A minibinder against a helix-turn-helix regulator from Ligilactobacillus saerimneri

The target is a helix-turn-helix transcriptional regulator, or possibly one domain of it: MNTWDDLLKNQTALTKEEVYIIDSLSSLVVQRIKRGITQAELAKQMGMSQSQLARLENLDYFPEITMLYKYTAGLAAQIENNKKI

The starting design is a 63-residue minibinder with three helices: MRFSPARERRLDRYARRMKELADAAGGPPSPAVQRRLAAVVIQYANRDDDDEEFDRRIREILA

The two are predicted to dock like this:
Amino acid sequence: MNTWDDLLKNQTALTKEEVYIIDSLSSLVVQRIKRGITQAELAKQMGMSQSQLARLENLDYFPEITMLYKYTAGLAAQIENNKKI
Amino acid sequence: MRFSPARERRLDRYARRMKELADAAGGPPSPAVQRRLAAVVIQYANRDDDDEEFDRRIREILA
């Protein structure tokens, strides 16, 4: 059995909260790329270095919910900044 | 948790590939490694069609 549901039901699998955080963050990274926002630009908005953001986007560690909020806020701020000429 | 049918098919495909790679590496992996692999499956379901990079990431985690 190889469905996503089977993976989530495994006792060693991620919690529903962890799935939500990772799924949401991954969707936001796609949004960053589609909008042409660089890691350097977003990292500046988030108050971290580019290498710290690269590690986050590579999932070098399990992100917590607060990181999802920071990413969302940073992305929103950069989108607004990009509207200025 | 809500996924579109296309998203569920991608999740299923990557989960299946992950199991194939883990089995080839002598699976099952430890619980901590299984959690890491599951995270990568979710990540790549959002990215679409990055199978070579997916395999590299899975093998790296299994190594």
């Amino acid at each position: 059995m190889n469905t996503w549901d089977d993976l989530l039901k495994n006792q060693t699998a991620l919690t529903k909260e962890e799935v939500y955080i990772i799924d949401s963050l991954s969707s936001l990274v796609v949004q960053r790329i589609k909008r042409g926002i660089t890691q350097a630009e977003l990292a500046k908005q988030m108050g971290m270095s580019q290498s710290q953001l690269a590690r986050l986007e590579n999932l070098d560690y399990f992100p917590e919910i607060t990181m999802l909020y920071k990413y969302t806020a940073g992305l929103a701020a950069q989108i607004e900044n990009n509207k200025k000429i | 948790m809500r996924f579109s049918p296309a998203r569920e098919r991608r999740l299923d495909r990557y989960a299946r590939r992950m199991k194939e790679l883990a089995d080839a590496a002598g699976g099952p992996p430890s619980p901590a490694v299984q959690r890491r692999l599951a995270a990568v499956v979710i990540q790549y379901a959002n990215r679409d069609d990055d199978d070579e990079e997916f395999d590299r990431r899975i093998r790296e985690i299994l190594a």

The site centers on a hydrophobic patch formed by the target's Trp4, Leu7, Leu14, Val19 and Ile22. Around it lie the acidic Glu18 and Asp23, the polar Ser26 and Ser27, and a stretch from Glu57 to Phe62. The binder lays its second helix across this surface, with the first helix alongside and the third reaching one edge. All structures and outcomes here are model predictions, and none has been checked by experiment.

Each step is compared with the working design, the best so far, which is initially the starting design.

The first step changes binder Arg36 to Glu and Ile42 to Pro. Arg36 forms a salt bridge with target Asp60 and a hydrogen bond to the Leu59 backbone, while Ile42 rests against target Trp4, Val19, Ile22 and Asp23. The pair is predicted to be severely damaging, and no reliable complex emerges. Either replacement could be responsible: glutamate faces an acid, and proline tends to break a helix.

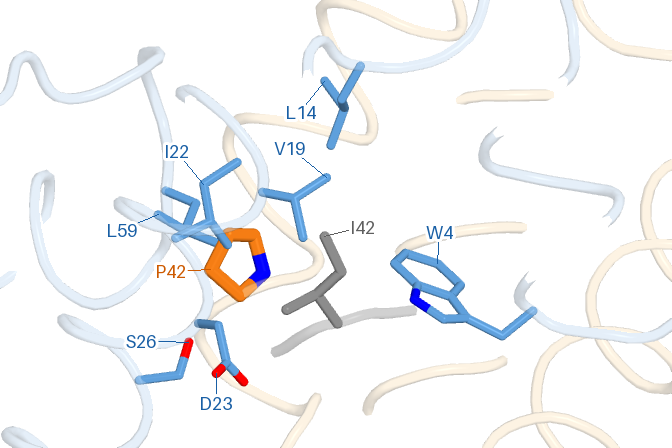
Ile42 to Pro, overlaid on the earlier design's pose near target Trp4, Val19 and Ile22, with the old side chain gray, the new one orange and target residues blue. Here and below, any dashes link polar atoms that lie close in one sampled model; the text goes by what most predictions agree on, which may be fewer bonds.

The next step combines Ile42 to Gly with Gln43 to Glu. Ile42 fills the middle of the patch, and Gln43 touches target Leu59 and hydrogen-bonds to the Glu57 backbone. Predicted binding is much weaker, and the binder's placement is uncertain. Glycine probably leaves a cavity, while glutamate lacks the amide that can donate to a backbone carbonyl.

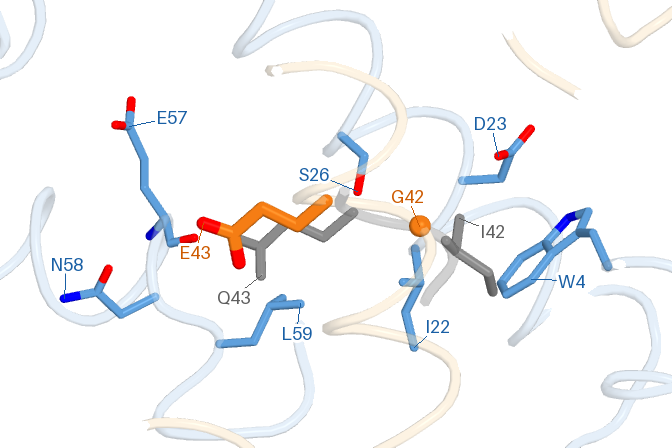
Ile42 to Gly and Gln43 to Glu, with target Trp4, Ile22, Glu57 and Leu59.

Binder Arg47 to His comes with Arg57 to Leu. Arg47, in a loop, has no consistent target partner, whereas Arg57 hydrogen-bonds to target Asn58. This variant is expected to be a far weaker binder and has no dependable docked structure. Leucine cannot make those bonds, and losing both arginines may also lessen attraction to an acidic surface.

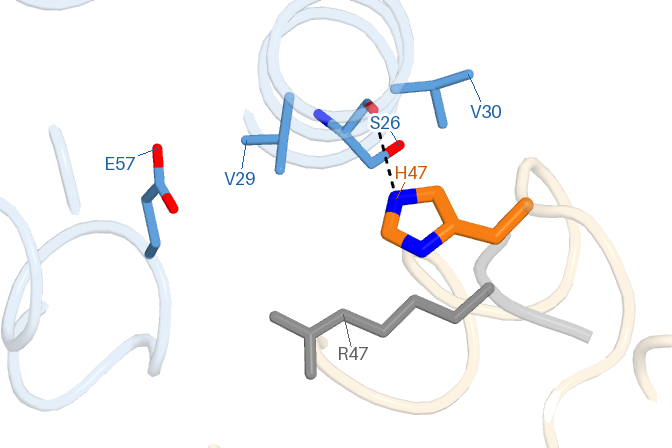
Arg47 to His, with target Ser26, Val30 and Glu57.

In the binder's second helix, Pro31 to Asn is paired with Ala38 to Met. Pro31 makes no lasting contact, and Ala38 touches only target Leu14. Predicted binding is improved, and both replacements enter the working design. Met38 reaches target Trp4 and Leu7 as well as Leu14, while Asn31 grazes Thr12. Fuller coverage of the patch is the likelier explanation, although neither replacement is tried alone.

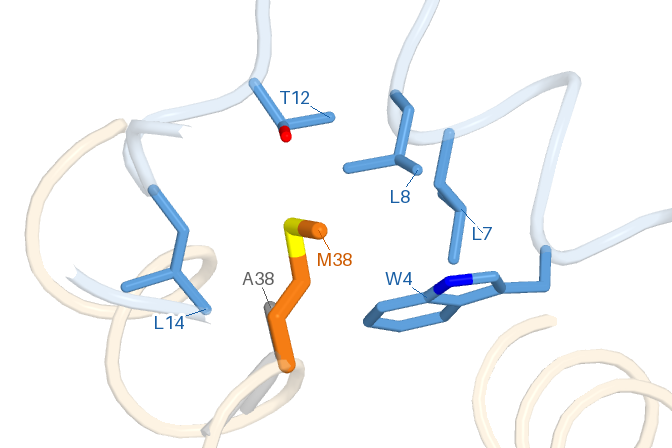
Ala38 to Met, with target Trp4, Leu7 and Leu14.

Binder Arg7 to Lys alters a first-helix residue that forms a salt bridge with target Asp23. The replacement is predicted to be advantageous and is carried forward. Lysine keeps the bridge, and binder Ala39 regains a contact with target Phe62 that the previous step lost. Other hydrogen bonds disappear, however, so the contacts do not clearly explain the gain.

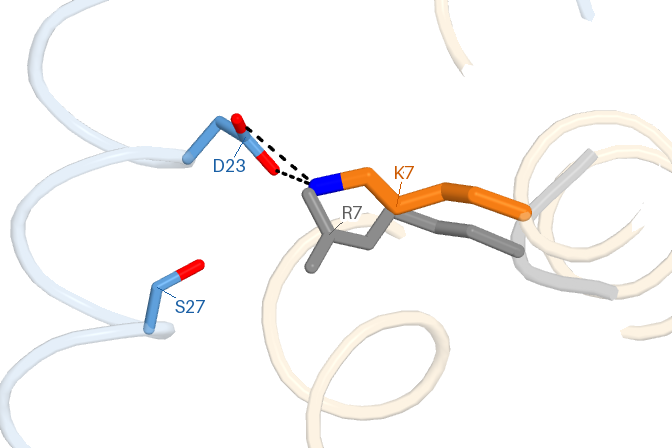
Arg7 to Lys, with target Asp23 and Ser27.

Another step joins Ala15 to Pro and Arg36 to Asp in the binder. Ala15 lies against target Thr3 and Trp4, and Arg36 holds Leu59 and Asp60. Predicted binding is greatly reduced. Pro15 keeps alanine's contacts and adds target Leu7, but Asp36 gives up arginine's bonds and only brushes Phe62. Repulsion from Asp60, strain in the first helix, or both may be at work.

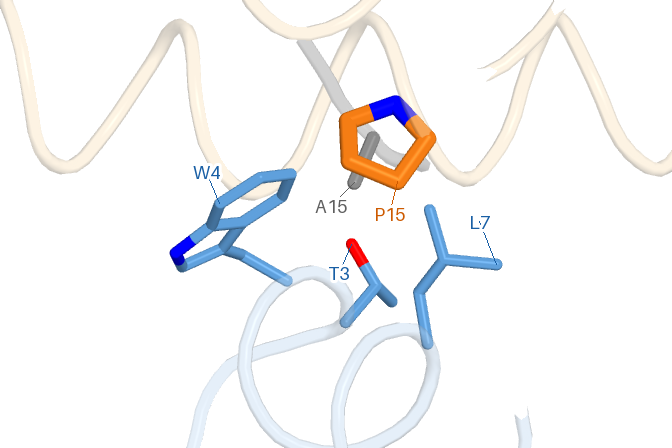
Ala15 to Pro, with target Thr3, Trp4 and Leu7.

Binder Lys7 to Glu reverses the charge on the residue paired with target Asp23. The result is expected to be a weaker binder, with Glu7 finding no regular partner. Since arginine and lysine both form the bridge, the loss suggests that positive charge is useful here.

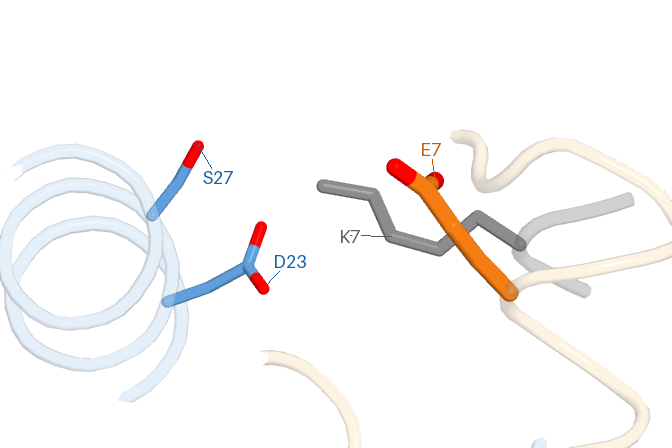
Lys7 to Glu, with target Asp23 and Ser27.

Binder Ala15 to Trp is tried with Arg57 to Gln. The alanine sits against target Thr3 and Trp4, and the arginine bonds to the Asn58 backbone. Together they are predicted to be damaging. Neither new side chain holds a contact with the target, and binder Met18 loses target Leu7. Tryptophan may be too large for alanine's space, and glutamine too short to reach Asn58.

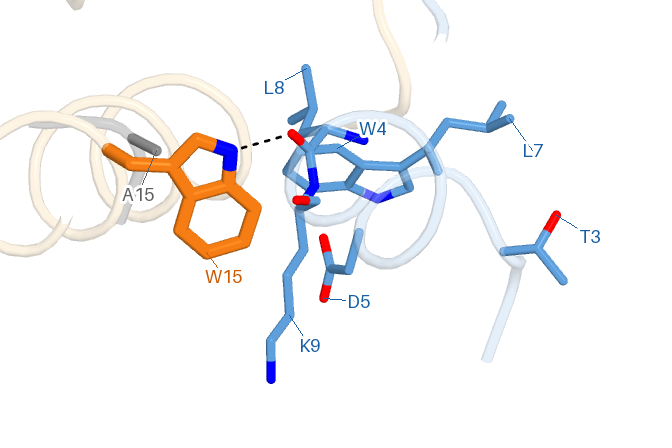
Ala15 to Trp, with target Thr3, Trp4 and Leu7.

Binder Arg35 to Met replaces a side chain that lies along target Ala13, Leu14 and Phe62 and forms a salt bridge with Glu18. Predicted binding falls sharply. Methionine retains Ala13 and Leu14 but loses Phe62 and the bridge. Hydrophobic length alone seems insufficient at this position, where arginine offers both a long stem and a charged tip.

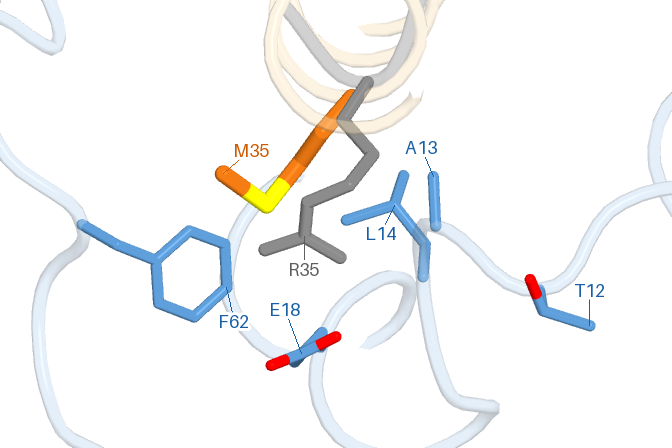
Arg35 to Met, with target Ala13, Leu14, Glu18 and Phe62.

Binder Ala39 to Ile enlarges a residue that touches target Phe62. Predicted binding is weaker. Isoleucine contacts target Ile22 instead, and binder Arg35 also loses Phe62. The branched side chain may crowd this spot and shift the helix.

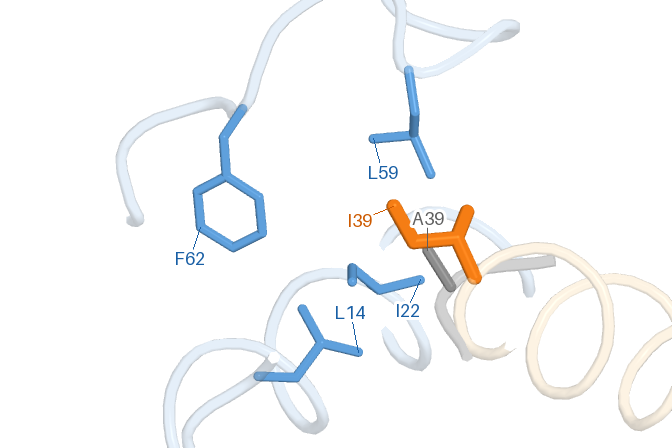
Ala39 to Ile, with target Ile22, Leu59 and Phe62.

Binder Asn46 to Asp changes a residue that hydrogen-bonds to target Asp23 and Ser27 and rests on Ser26. This is predicted to be highly damaging. Aspartate bonds to Ser26 but puts its negative charge close to Asp23. As the two side chains are nearly the same shape, trading a hydrogen-bond donor for a repelling charge is the probable cause.

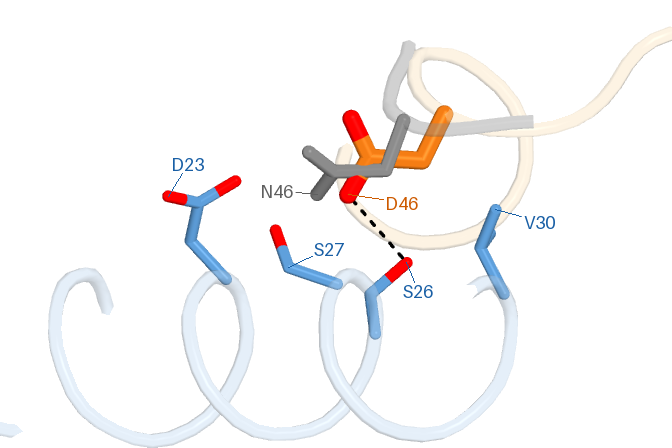
Asn46 to Asp, with target Asp23, Ser26 and Ser27.

The following step makes Tyr14 to Arg and Asn46 to Gln in the binder. Tyr14 has no steady contact with the target, and Asn46 bonds to target Asp23 and Ser27. Predicted binding is stronger, so the working design takes both. Gln46 keeps the Asp23 bond, lies against Ser26 and Ser27, and extends to target Val30, which binder Arg47 now touches too. The longer neutral amide plausibly fits better, though Arg14 could contribute through charge or folding without touching the target.

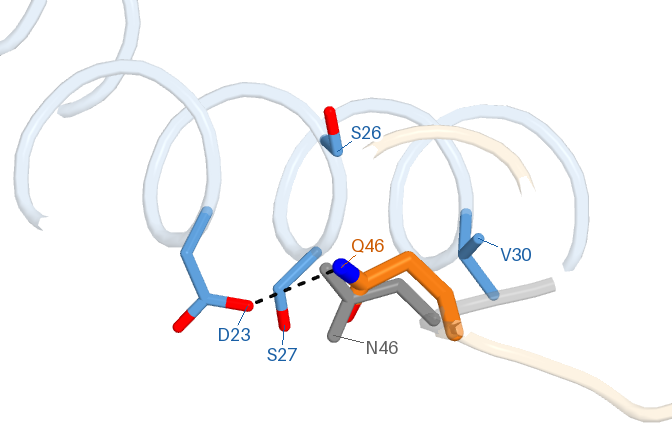
Asn46 to Gln, with target Asp23, Ser26, Ser27 and Val30.

Binder Ala39 to Val accompanies Arg47 to Phe. In the current working design, Ala39 touches target Ile22 and Arg47 touches Val30. Predicted binding is reduced. Both contacts survive and Val39 adds target Leu59, but binder Asp12 and Arg57 lose hydrogen bonds to the target backbone. Crowding would agree with the isoleucine result at position 39, although the lost charge at 47 may matter as well.

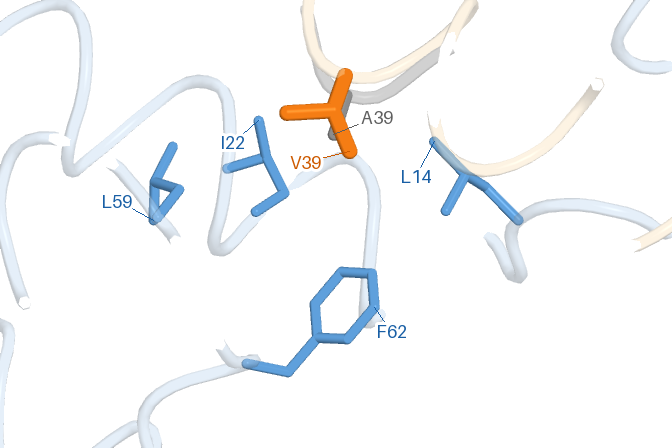
Ala39 to Val, with target Ile22, Leu59 and Phe62.

Binder Glu8 to Leu removes a negative charge that sits near target Asp5. The replacement is predicted to be tolerated, leaving binding about the same, and the working design keeps Glu8. Leucine only skims target Trp4, which suggests that neither the repulsion nor the new contact counts for much.

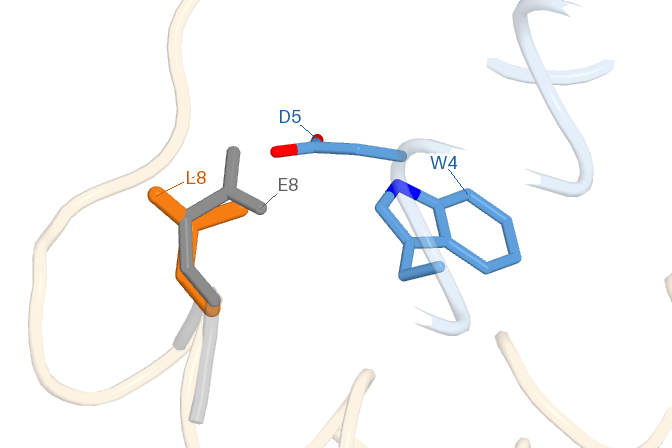
Glu8 to Leu, with target Trp4 and Asp5.

Binder Leu11 to Asn puts a polar residue where leucine leans on target Trp4. The variant is expected to be a weaker binder. Asn11 still meets Trp4, but binder Met38 loses that ring and Lys7 loses its bridge to target Asp23. Leucine probably covers the tryptophan better and helps hold its neighbors in place.

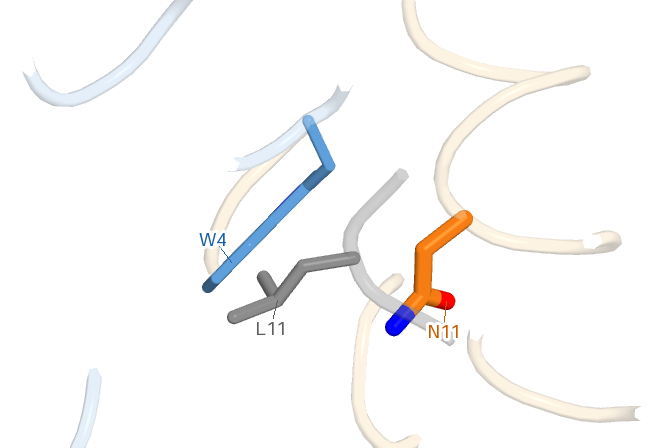
Leu11 to Asn, with target Trp4.

Binder Gln43 to Glu is combined with Arg57 to Ile. Gln43 bonds to the backbone of target Glu57 and touches Leu59, and Arg57 bonds to Asn58. Predicted binding is far weaker. Glu43 keeps only the Leu59 contact, and Ile57 has no stable partner. The likely cause is losing hydrogen-bond donors and becoming more negative beside an acidic edge, but the two replacements cannot be separated.

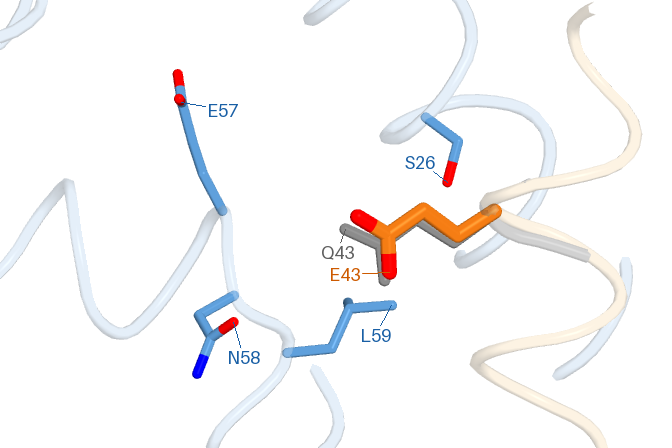
Gln43 to Glu, with target Glu57, Asn58 and Leu59.

The best design overall carries Arg7 to Lys, Tyr14 to Arg, Pro31 to Asn, Ala38 to Met and Asn46 to Gln. Its interface is modelled with confidence, and it is expected to be a much stronger binder than the starting design.

Its sequence is: MRFSPAKERRLDRRARRMKELADAAGGPPSNAVQRRLMAVVIQYAQRDDDDEEFDRRIREILA

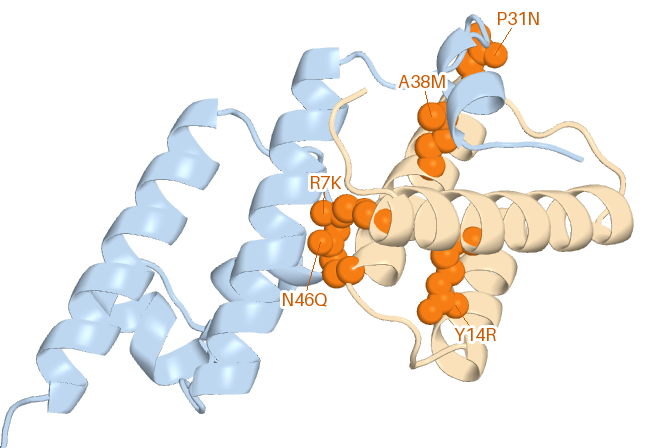
The whole final complex, with the target pale blue, the binder pale orange and the side chains that differ from the start as orange spheres.

The predictions favor a hydrophobic center, with binder Leu11, Met38 and Ile42 gathered around target Trp4 and a small alanine at position 39. Around that center they favor positive charges and hydrogen-bond donors: Lys7 and Gln46 for target Asp23, and Arg35 for Glu18 and Phe62. Binder Arg36, Gln43 and Arg57 also appear worth keeping for the target's Glu57 to Asp60 edge. The evidence is clearest at binder positions 7, 11, 35, 39 and 46, which were changed singly, and the rest comes from paired replacements. Position 8 accepts either glutamate or leucine. The predictions argue against acids facing target Asp23, an uncharged residue at 35, a polar one at 11 and branched bulk at 39. More tentatively, they disfavor acids at 36 and 43, proline or tryptophan at 15, and proline or glycine at 42.